# Tuning a nanobody against ParE

The starting design is a nanobody that rests its CDR2 and CDR3 loops on a mostly helical face of plasmid stabilization system protein ParE, from Verrucomicrobiaceae. Every structure here is predicted, and each reported effect comes from a computed assessment of the interface rather than a measurement.

Target: MKIPVVILAGAESDIQHIYNRLSDQRDGAGDDFMEQLGGVIRQLEIFPQSAPQRMLGFRRALVPGYVYGLYYQIEPRGIMVHLIADLRQDPDMLLQKLRERLE

Starting nanobody: EVQLVESGGGLVQPGGSLRLSCTASGMLSGGYKIGWYRQAPGNQRELAATIFSFGFATYADSVKGRFTISRDKNTVYLQMNSLKPEDTAVYYCHLKLFDSAADDDDYWGQGTQVTVSS

This is the structural model for those sequences.
């Protein structure tokens, strides 16, 4: 039985920015990212607890190359994806972004 | 093995609307994207809109805000509003399978003509 993955508005915006940036850097790079992201989402639909818990109650799944992290929470209505972010940025900035996505 | 059946093209006046549909034969599973490329006479085939298996859609800048791609099971729809003469082209349904081990991971429809003219 699959658990639905819901990409929240903030995470949807993150995906659009990443896709555009990668596609501008190299033909096909955006598609490559989407393929890997799709794989992570499919894995979460089957194994929601496969990624370890992190701060603020989020779990973090890694997207290929360990550059991007997908931050989510498991709720009765589904797997709620709040943030997709470049993990090379300042950890304090990532924490602040997570706080903002929780509201 | 996979066949794409397109429909919905035609002739329409500027400002009008059309809805394209594309149905993929068989069951789609795993990672894929499906959508439309278009080709006007004398031009290269270009992406118009595509939707990924997990539901995320992307659009060419020239159609953002006017075209909406959506998917219901194996059928994908392109709602084209506020059509312009520049949208005149043959629209080809395109399916790309990401996790297929087969050499054939790229499928095209036969194309459907969209003509926007006064």
């Amino acid at each position: 039985m699959k658990i639905p993955v819901v990409i929240l508005a903030g995470a949807e915006s993150d995906i659009q920015h990443i896709y555009n940036r990668l596609s501008d850097q190299r033909d096909g790079a955006g598609d490559d990212f989407m393929e890997q992201l799709g794989g992570v989402i499919r894995q979460l639909e089957i194994f929601p607890q496969s990624a370890p818990q992190r701060m603020l109650g989020f779990r973090r799944a890694l997207v290929p190359g360990y550059v991007y992290g997908l931050y989510y929470q498991i709720e009765p209505r589904g797997i709620m994806v709040h943030l997709i972010a470049d993990l090379r940025q300042d950890p304090d900035m990532l924490l602040q972004k997570l706080r903002e996505r929780l509201e | 093995e996979v066949q794409l059946v397109e429909s919905g093209g035609g002739l329409v006046q500027p400002g009008g609307s059309l809805r394209l549909s594309c149905t993929a034969s068989g069951m789609l599973s795993g990672g894929y994207k499906i959508g439309w490329y278009r080709q006007a006479p004398g031009n290269q085939r270009e992406l118009a809109a595509t939707i990924f298996s997990f539901g995320f859609a992307t659009y060419a800048d020239s159609v953002k805000g006017r075209f909406t791609i959506s998917r219901d099971k194996n059928t994908v729809y392109l709602q084209m509003n506020s059509l312009k003469p520049e949208d005149t082209a043959v629209y080809y349904c395109h399916l790309k399978l990401f996790d297929s081990a087969a050499d054939d991971d790229d499928y095209w429809g036969q194309g459907t003509q969209v003509t926007v003219s006064s």

Numbering is sequential along each chain, not by an antibody scheme. In CDR2, Phe52, Phe54 and Phe56 gather around the target's Met34, while Thr58 leans on its Tyr19. In CDR3, Phe98 lies against target Glu35. Two salt bridges join binder Lys33 to target Asp31 and binder Asp99 to target Arg42.

Each variant is compared with the template, meaning the best design so far. Swaps are always in the nanobody.

## Variant 1: Phe52 to Val, Phe56 to Tyr

Phe52 touches the target's Tyr19 and Met34, and Phe56 touches its Glu12, Ile15, Gln16 and Met34. The way I see it, the pair is a predicted loss for binding, so the template stays. No reliable pose emerges. Shrinking one ring and adding a hydroxyl to another could each disturb the nonpolar cluster.

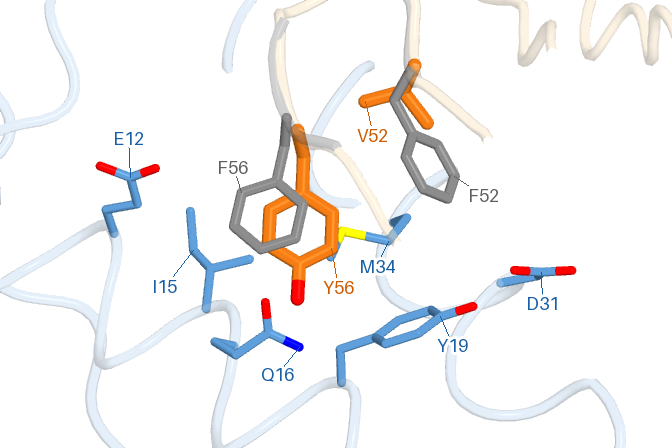
Phe52 to Val and Phe56 to Tyr overlaid on the earlier pose, with old side chains gray, new ones orange and target residues such as Tyr19 and Met34 blue. Here and below, any dashes link polar atoms that lie close in one sampled model; only those that persist from model to model count as bonds in the text.

## Variant 2: Asp99 to Tyr

Asp99 in CDR3 pairs with the target's Arg42. There is reason to expect that this swap makes binding weaker, and it is dropped. The complex cannot be placed with confidence. Losing the charge pair may matter here, or the ring may fit poorly.

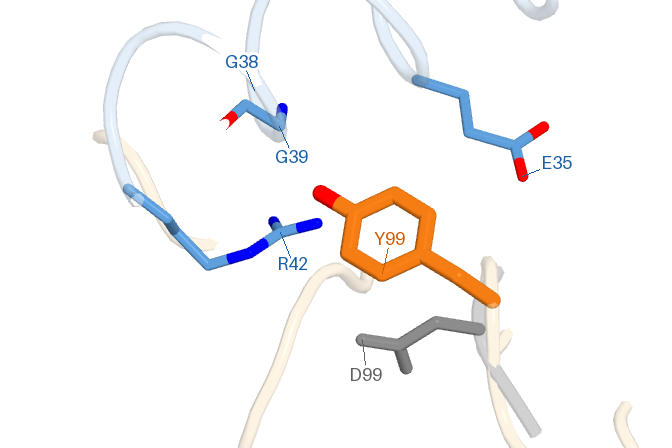
Asp99 to Tyr overlaid on the earlier pose, near target Glu35 and Arg42.

## Variant 3: Thr58 to Ile

Thr58 in CDR2 touches only the target's Tyr19. The swap is expected to improve binding greatly, and this becomes the template.

Ile58 reaches target Gln16 and Met34 as well as Tyr19. It keeps threonine's branching but replaces the hydroxyl with a longer hydrocarbon arm, which probably fills this nonpolar spot better. Phe56 also trades target Gln16 for Ile7, and Lys33 packs against target Asp31.

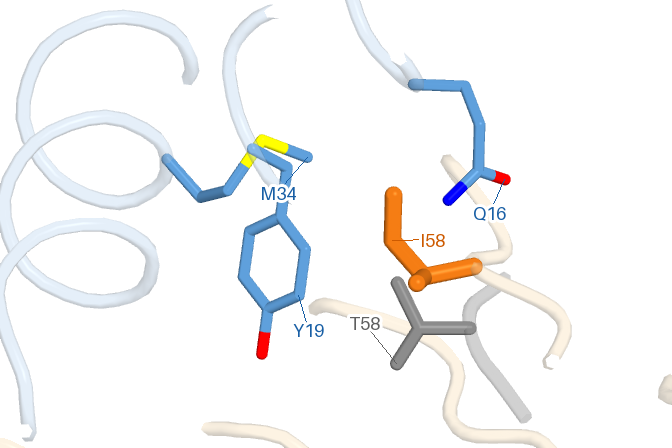
Thr58 to Ile beside target Gln16, Tyr19 and Met34.

## Variant 4: Ala57 to Thr

Ala57 in CDR2 has no consistent contact with the target. If this swap were made, predicted binding would probably be about the same, so the template keeps alanine. Thr57 only grazes target Gln16. Ile58 loses target Gln16 and Met34, and Phe56 loses Ile7, so the contacts alone don't explain the even result.

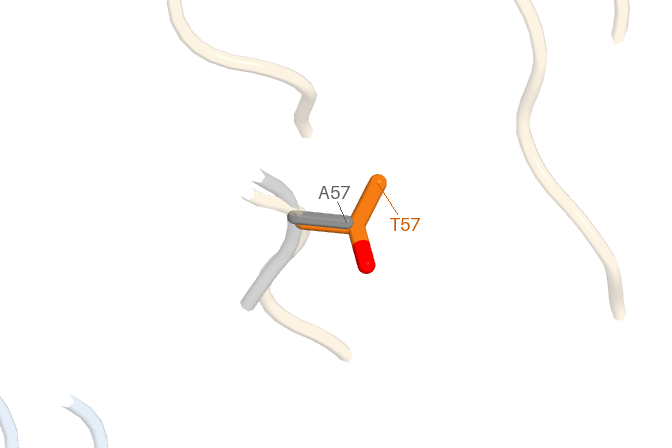
Ala57 to Thr, with no target residue close enough to draw.

## Variant 5: Lys96 to Glu

In this template, Lys96 in CDR3 forms a salt bridge with the target's Asp31. To my eye, the swap is a large loss for predicted binding, and Lys96 stays. Glu96 puts a negative charge beside Asp31, likely turning attraction into repulsion. Phe56 and Ile58 shed contacts too.

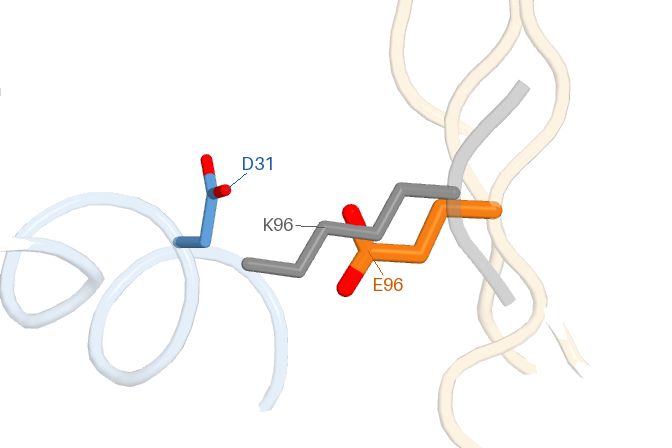
Lys96 to Glu next to target Asp31.

## Variant 6: Ile58 to Val, Tyr59 to Asp

Ile58 covers the target's Gln16, Tyr19 and Met34, and Tyr59 has a backbone hydrogen bond with Gln16. There are grounds to expect weaker binding from this pair, which is set aside. Val58 holds only Tyr19, and Asp59 just brushes Gln16. Valine may be too short, but the missing hydrogen bond could matter as much.

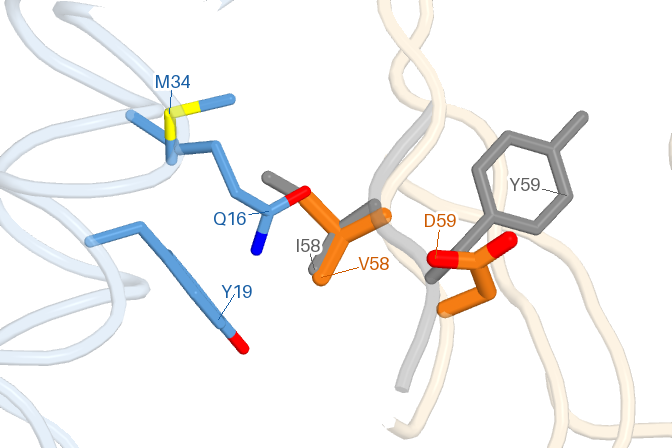
Ile58 to Val and Tyr59 to Asp near target Gln16, Tyr19 and Met34.

## Variant 7: Phe56 to Tyr, Phe98 to Leu

Phe56 sits against the target's Ile7, Glu12, Ile15 and Met34, and Phe98 spans its Asp31 and Glu35. Together the swaps are expected to weaken binding, so neither is kept.

Tyr56 gains a hydrogen bond to the backbone of target Glu12 but loses Ile7, and Leu98 touches only Asp31. The new bond apparently does not make up for the lost packing.

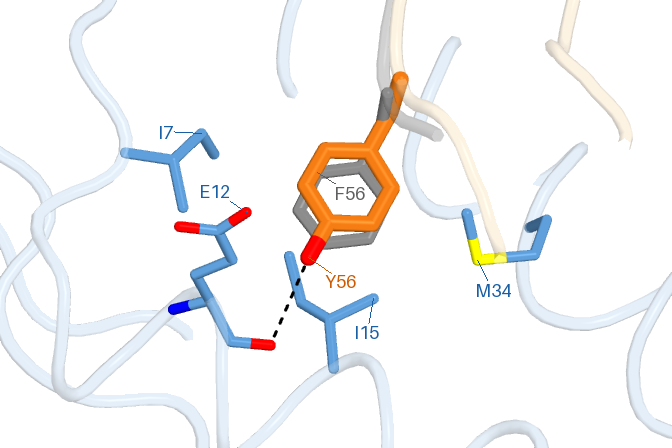
Phe56 to Tyr among target Ile7, Glu12, Ile15 and Met34.

## Variant 8: Phe52 to Val, Phe98 to Trp

Phe52 contacts the target's Tyr19 and Met34, and Phe98 its Asp31 and Glu35. With both swaps, modelled binding would probably be badly compromised, and the template stands. There is no trustworthy pose to inspect. Val52, shared with variant 1, is a suspect, though the bulkier Trp98 may contribute.

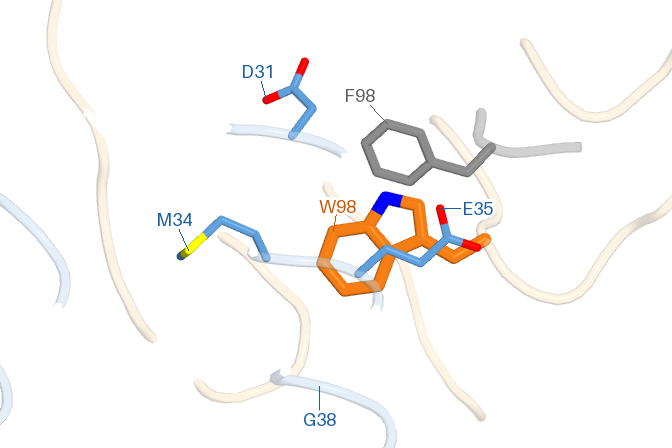
Phe98 to Trp near target Asp31, Met34 and Glu35.

## Variant 9: Phe56 to Ala, Asp103 to Gly

Phe56 contacts the target's Ile7, Glu12, Ile15 and Met34, while Asp103 in CDR3 has no stable contact. As I read it, the pair is a predicted gain for binding, and it becomes the template.

Ala56 only skims target Ile7, Ile15 and Met34, and Gly103 stays clear of the target. Phe54 now reaches Ile7, while Phe52 loses Tyr19. Removing a ring may let CDR2 settle, or glycine may help by relaxing CDR3 and removing a negative charge. The two effects can't be separated.

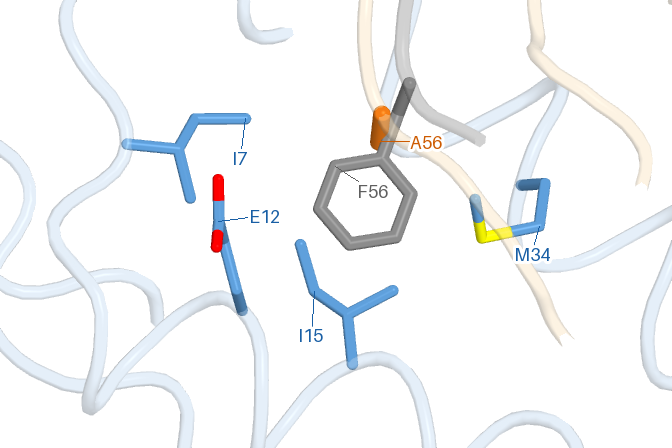
Phe56 to Ala among target Ile7, Glu12, Ile15 and Met34.

## Variant 10: Ile58 to Pro

Ile58 still meets the target's Gln16, Tyr19 and Met34. There is reason to expect much weaker binding with this swap, so isoleucine stays. Pro58 keeps Tyr19 and Met34 but loses Gln16, while Ala56 packs against target Ile15. That is a small change in contacts, so I suspect proline's rigid backbone, which lacks an amide hydrogen, strains this stretch.

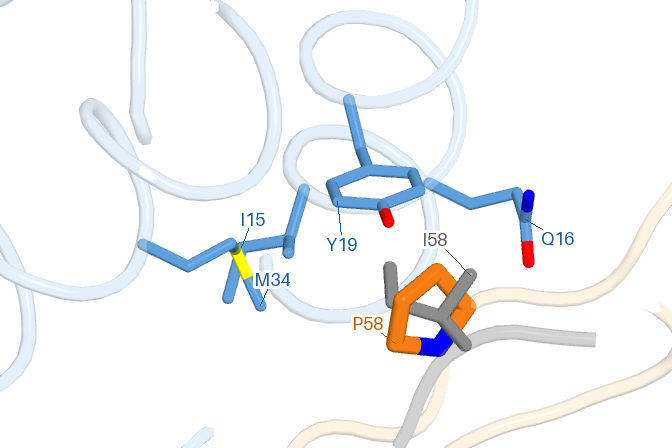
Ile58 to Pro near target Gln16, Tyr19 and Met34.

## Variant 11: Leu97 to Glu, Asp99 to Arg

Neither CDR3 residue has a lasting target contact in this template. The pair is expected to weaken binding sharply and is not carried forward.

The nanobody adopts a different pose. Arg99 lies against target Tyr19, Asn20 and Ser23 and forms a salt bridge with Asp24, while Glu97 makes no regular contact. The new contacts seem a poor trade for the earlier arrangement.

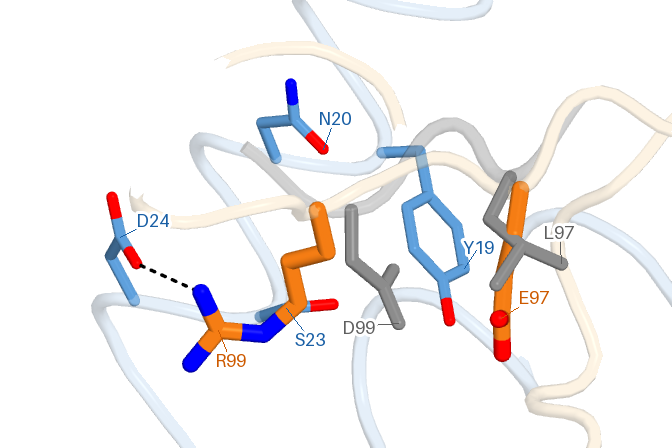
Leu97 to Glu and Asp99 to Arg, with the old binder overlaid on the new pose, near target Tyr19, Asn20, Ser23 and Asp24.

## Variant 12: Tyr59 to Leu, Phe98 to Val

Tyr59 has its backbone hydrogen bond with the target's Gln16, and Phe98 covers Asp31 and Glu35. If both swaps were made, predicted binding would probably suffer heavily, so the template is unchanged. Leu59 loses touch with the target, and Val98 keeps only Glu35. Loosening two separate parts of the interface may account for the size of the drop.

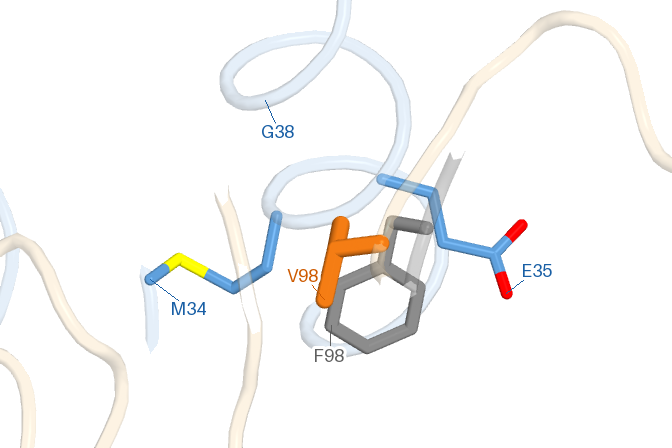
Phe98 to Val, with the old binder overlaid on the new pose, near target Met34 and Glu35.

## Variant 13: Ala56 to Trp, Tyr59 to Thr

Ala56 lightly touches the target's Ile7, Ile15 and Met34, and Tyr59 bonds to Gln16 through the backbone. In my view, this is a large predicted loss for binding, and both swaps are dropped.

Trp56 packs against target Ile7, Glu12, Ile15 and Met34, and Thr59 keeps the hydrogen bond. Phe52 and Lys96 even pick up contacts with target Asp31. However, Phe54 loses target Ile7 and Leu37, so tryptophan may be crowding its neighbor. Removing the Tyr59 ring could also cost something.

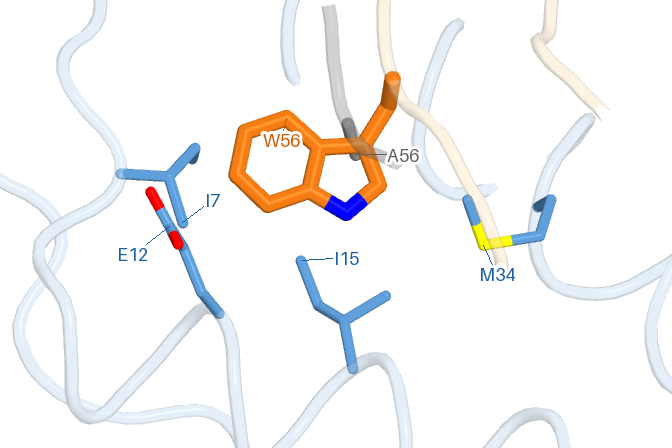
Ala56 to Trp among target Ile7, Glu12, Ile15 and Met34.

## Variant 14: Phe52 to Pro, Ile58 to Val

Phe52 rests on the target's Met34, which Ile58 touches along with Gln16 and Tyr19. There is cause to expect far weaker binding, and the template remains. No dependable pose is found. Both swaps take bulk away from around Met34, and proline may also distort CDR2.

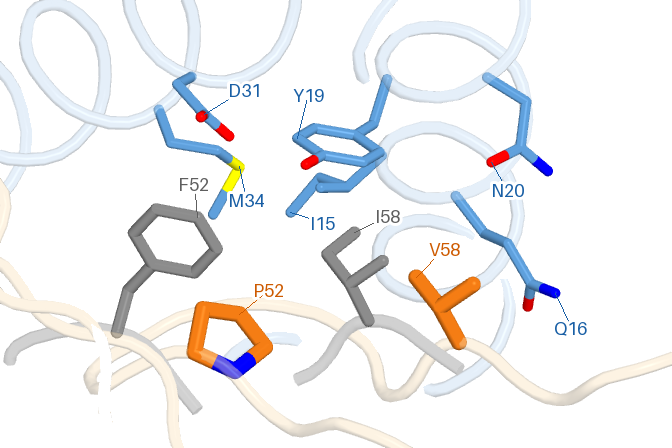
Phe52 to Pro and Ile58 to Val near target Gln16, Tyr19 and Met34.

## Variant 15: Phe52 to Leu

In this template, Phe52 packs only against the target's Met34. The swap is expected to weaken binding greatly, so it is not adopted. Again the pose is uncertain, and this time position 52 is the only change. Since leucine is also nonpolar, the site seems to need the size or flat face of a ring, which often pairs well with methionine. That also fits the valine and proline variants.

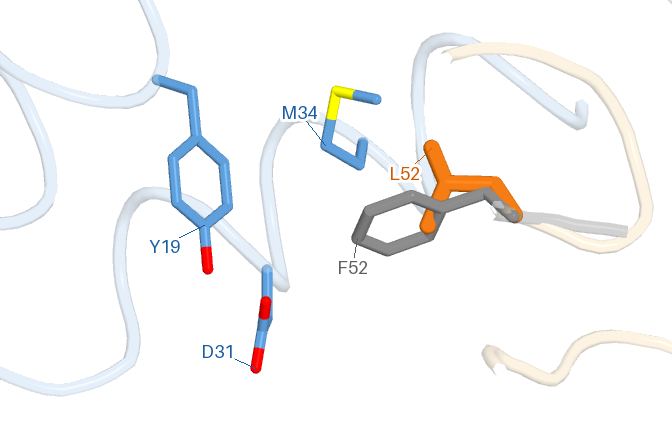
Phe52 to Leu overlaid on the earlier pose, near target Tyr19, Asp31 and Met34.

## Variant 16: Tyr59 to Gln, Phe98 to Tyr

Tyr59 is hydrogen-bonded to the target's Gln16, and Phe98 lies across Asp31 and Glu35. Were these swaps made, computed binding would probably be severely compromised, so both are left out. Gln59 keeps the backbone bond, and Tyr98 keeps Glu35 but loses Asp31. These modest changes don't fully explain so large a drop.

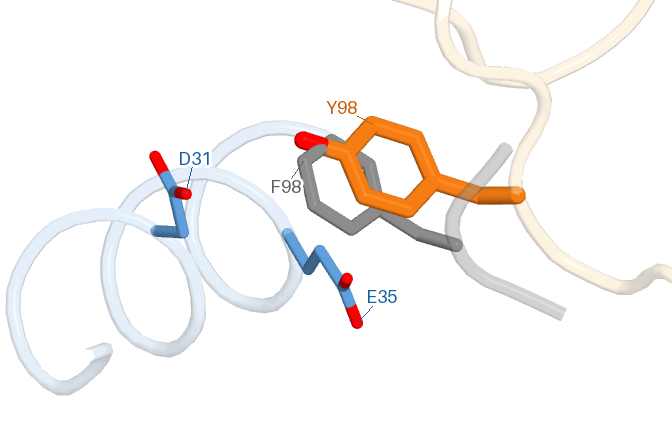
Phe98 to Tyr beside target Asp31 and Glu35.

## Variant 17: Gly31 to Ser, Ser53 to Phe

Neither the binder's Gly31 in CDR1 nor its Ser53 in CDR2 has a consistent target contact. The way I see it, the pair is a gain for predicted binding, and it becomes the template.

Phe53 packs against target Glu35, Gly38 and Arg42, Ser31 grazes Glu35 and Arg42, and Phe52 regains Tyr19. A glycine in a helix leaves room for a ring to lie flat, flanked here by the carbon stems of two long side chains. That makes Phe53 a plausible contributor, although it is never tested without Ser31.

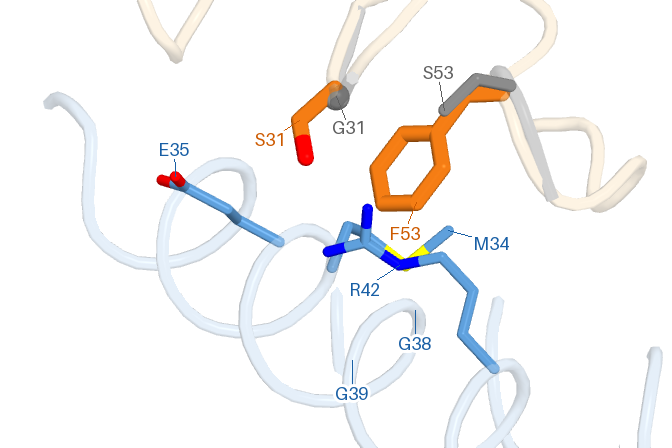
Gly31 to Ser and Ser53 to Phe near target Glu35, Gly38 and Arg42.

## Variant 18: Phe98 to Pro

Phe98 rests against the target's Asp31 and Glu35. There is reason to expect that this swap makes binding weaker, so Phe98 stays.

Pro98 hardly reaches Glu35. Ser31 now packs on that target residue, but Phe53 loses it, Phe52 loses Tyr19, and Lys33 stops packing against Asp31. The Phe98 ring probably helps seat its neighbors, though proline may also reshape CDR3.

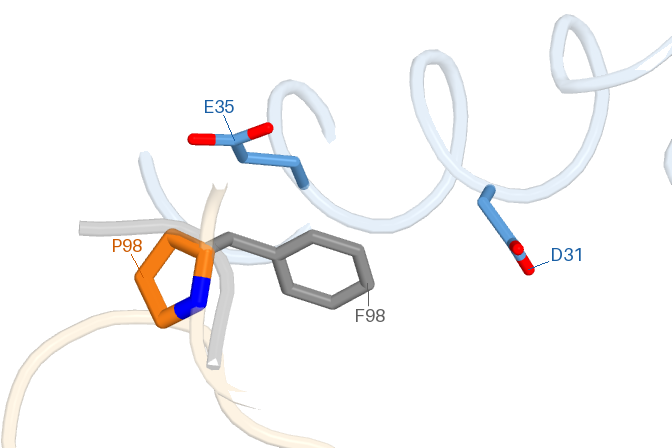
Phe98 to Pro beside target Asp31 and Glu35.

## The best design and what ParE wants

The best design is variant 17, which carries Gly31 to Ser, Ser53 to Phe, Phe56 to Ala, Thr58 to Ile and Asp103 to Gly. Its interface is modelled with confidence, and it is predicted to bind far better than the start.

Final nanobody: EVQLVESGGGLVQPGGSLRLSCTASGMLSGSYKIGWYRQAPGNQRELAATIFFFGAAIYADSVKGRFTISRDKNTVYLQMNSLKPEDTAVYYCHLKLFDSAAGDDDYWGQGTQVTVSS

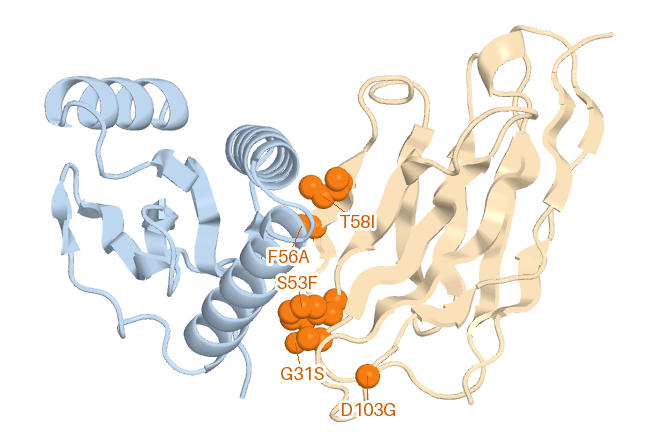
The whole final complex, with the target pale blue, the binder pale orange and side chains that differ from the start as orange spheres.

The predictions favor a nonpolar CDR2 cluster around the target's Met34. That means a phenylalanine ring at binder position 52 and isoleucine at 58, which also covers target Gln16 and Tyr19. Phe54, never swapped, spans target Ile7, Met34, Leu37, Gly38 and Ile41. A ring at 53 extends the cluster over target Gly38, and a small residue at 56 appears to leave Phe54 room, though both arrive with partner swaps.

Around that core, they favor Lys33 and Lys96 pairing with target Asp31, and Phe98 lying across target Asp31 and Glu35. Tyr59, with its backbone bond to target Gln16, is worth keeping, although it is only ever replaced alongside another swap. Asp99 is less settled: it ends up near the like-charged target Glu35, yet neither variant replacing it helps.

The predictions argue against smaller side chains at 52, a negative charge at 96, proline at 58 or 98 and, more tentatively, tryptophan at 56.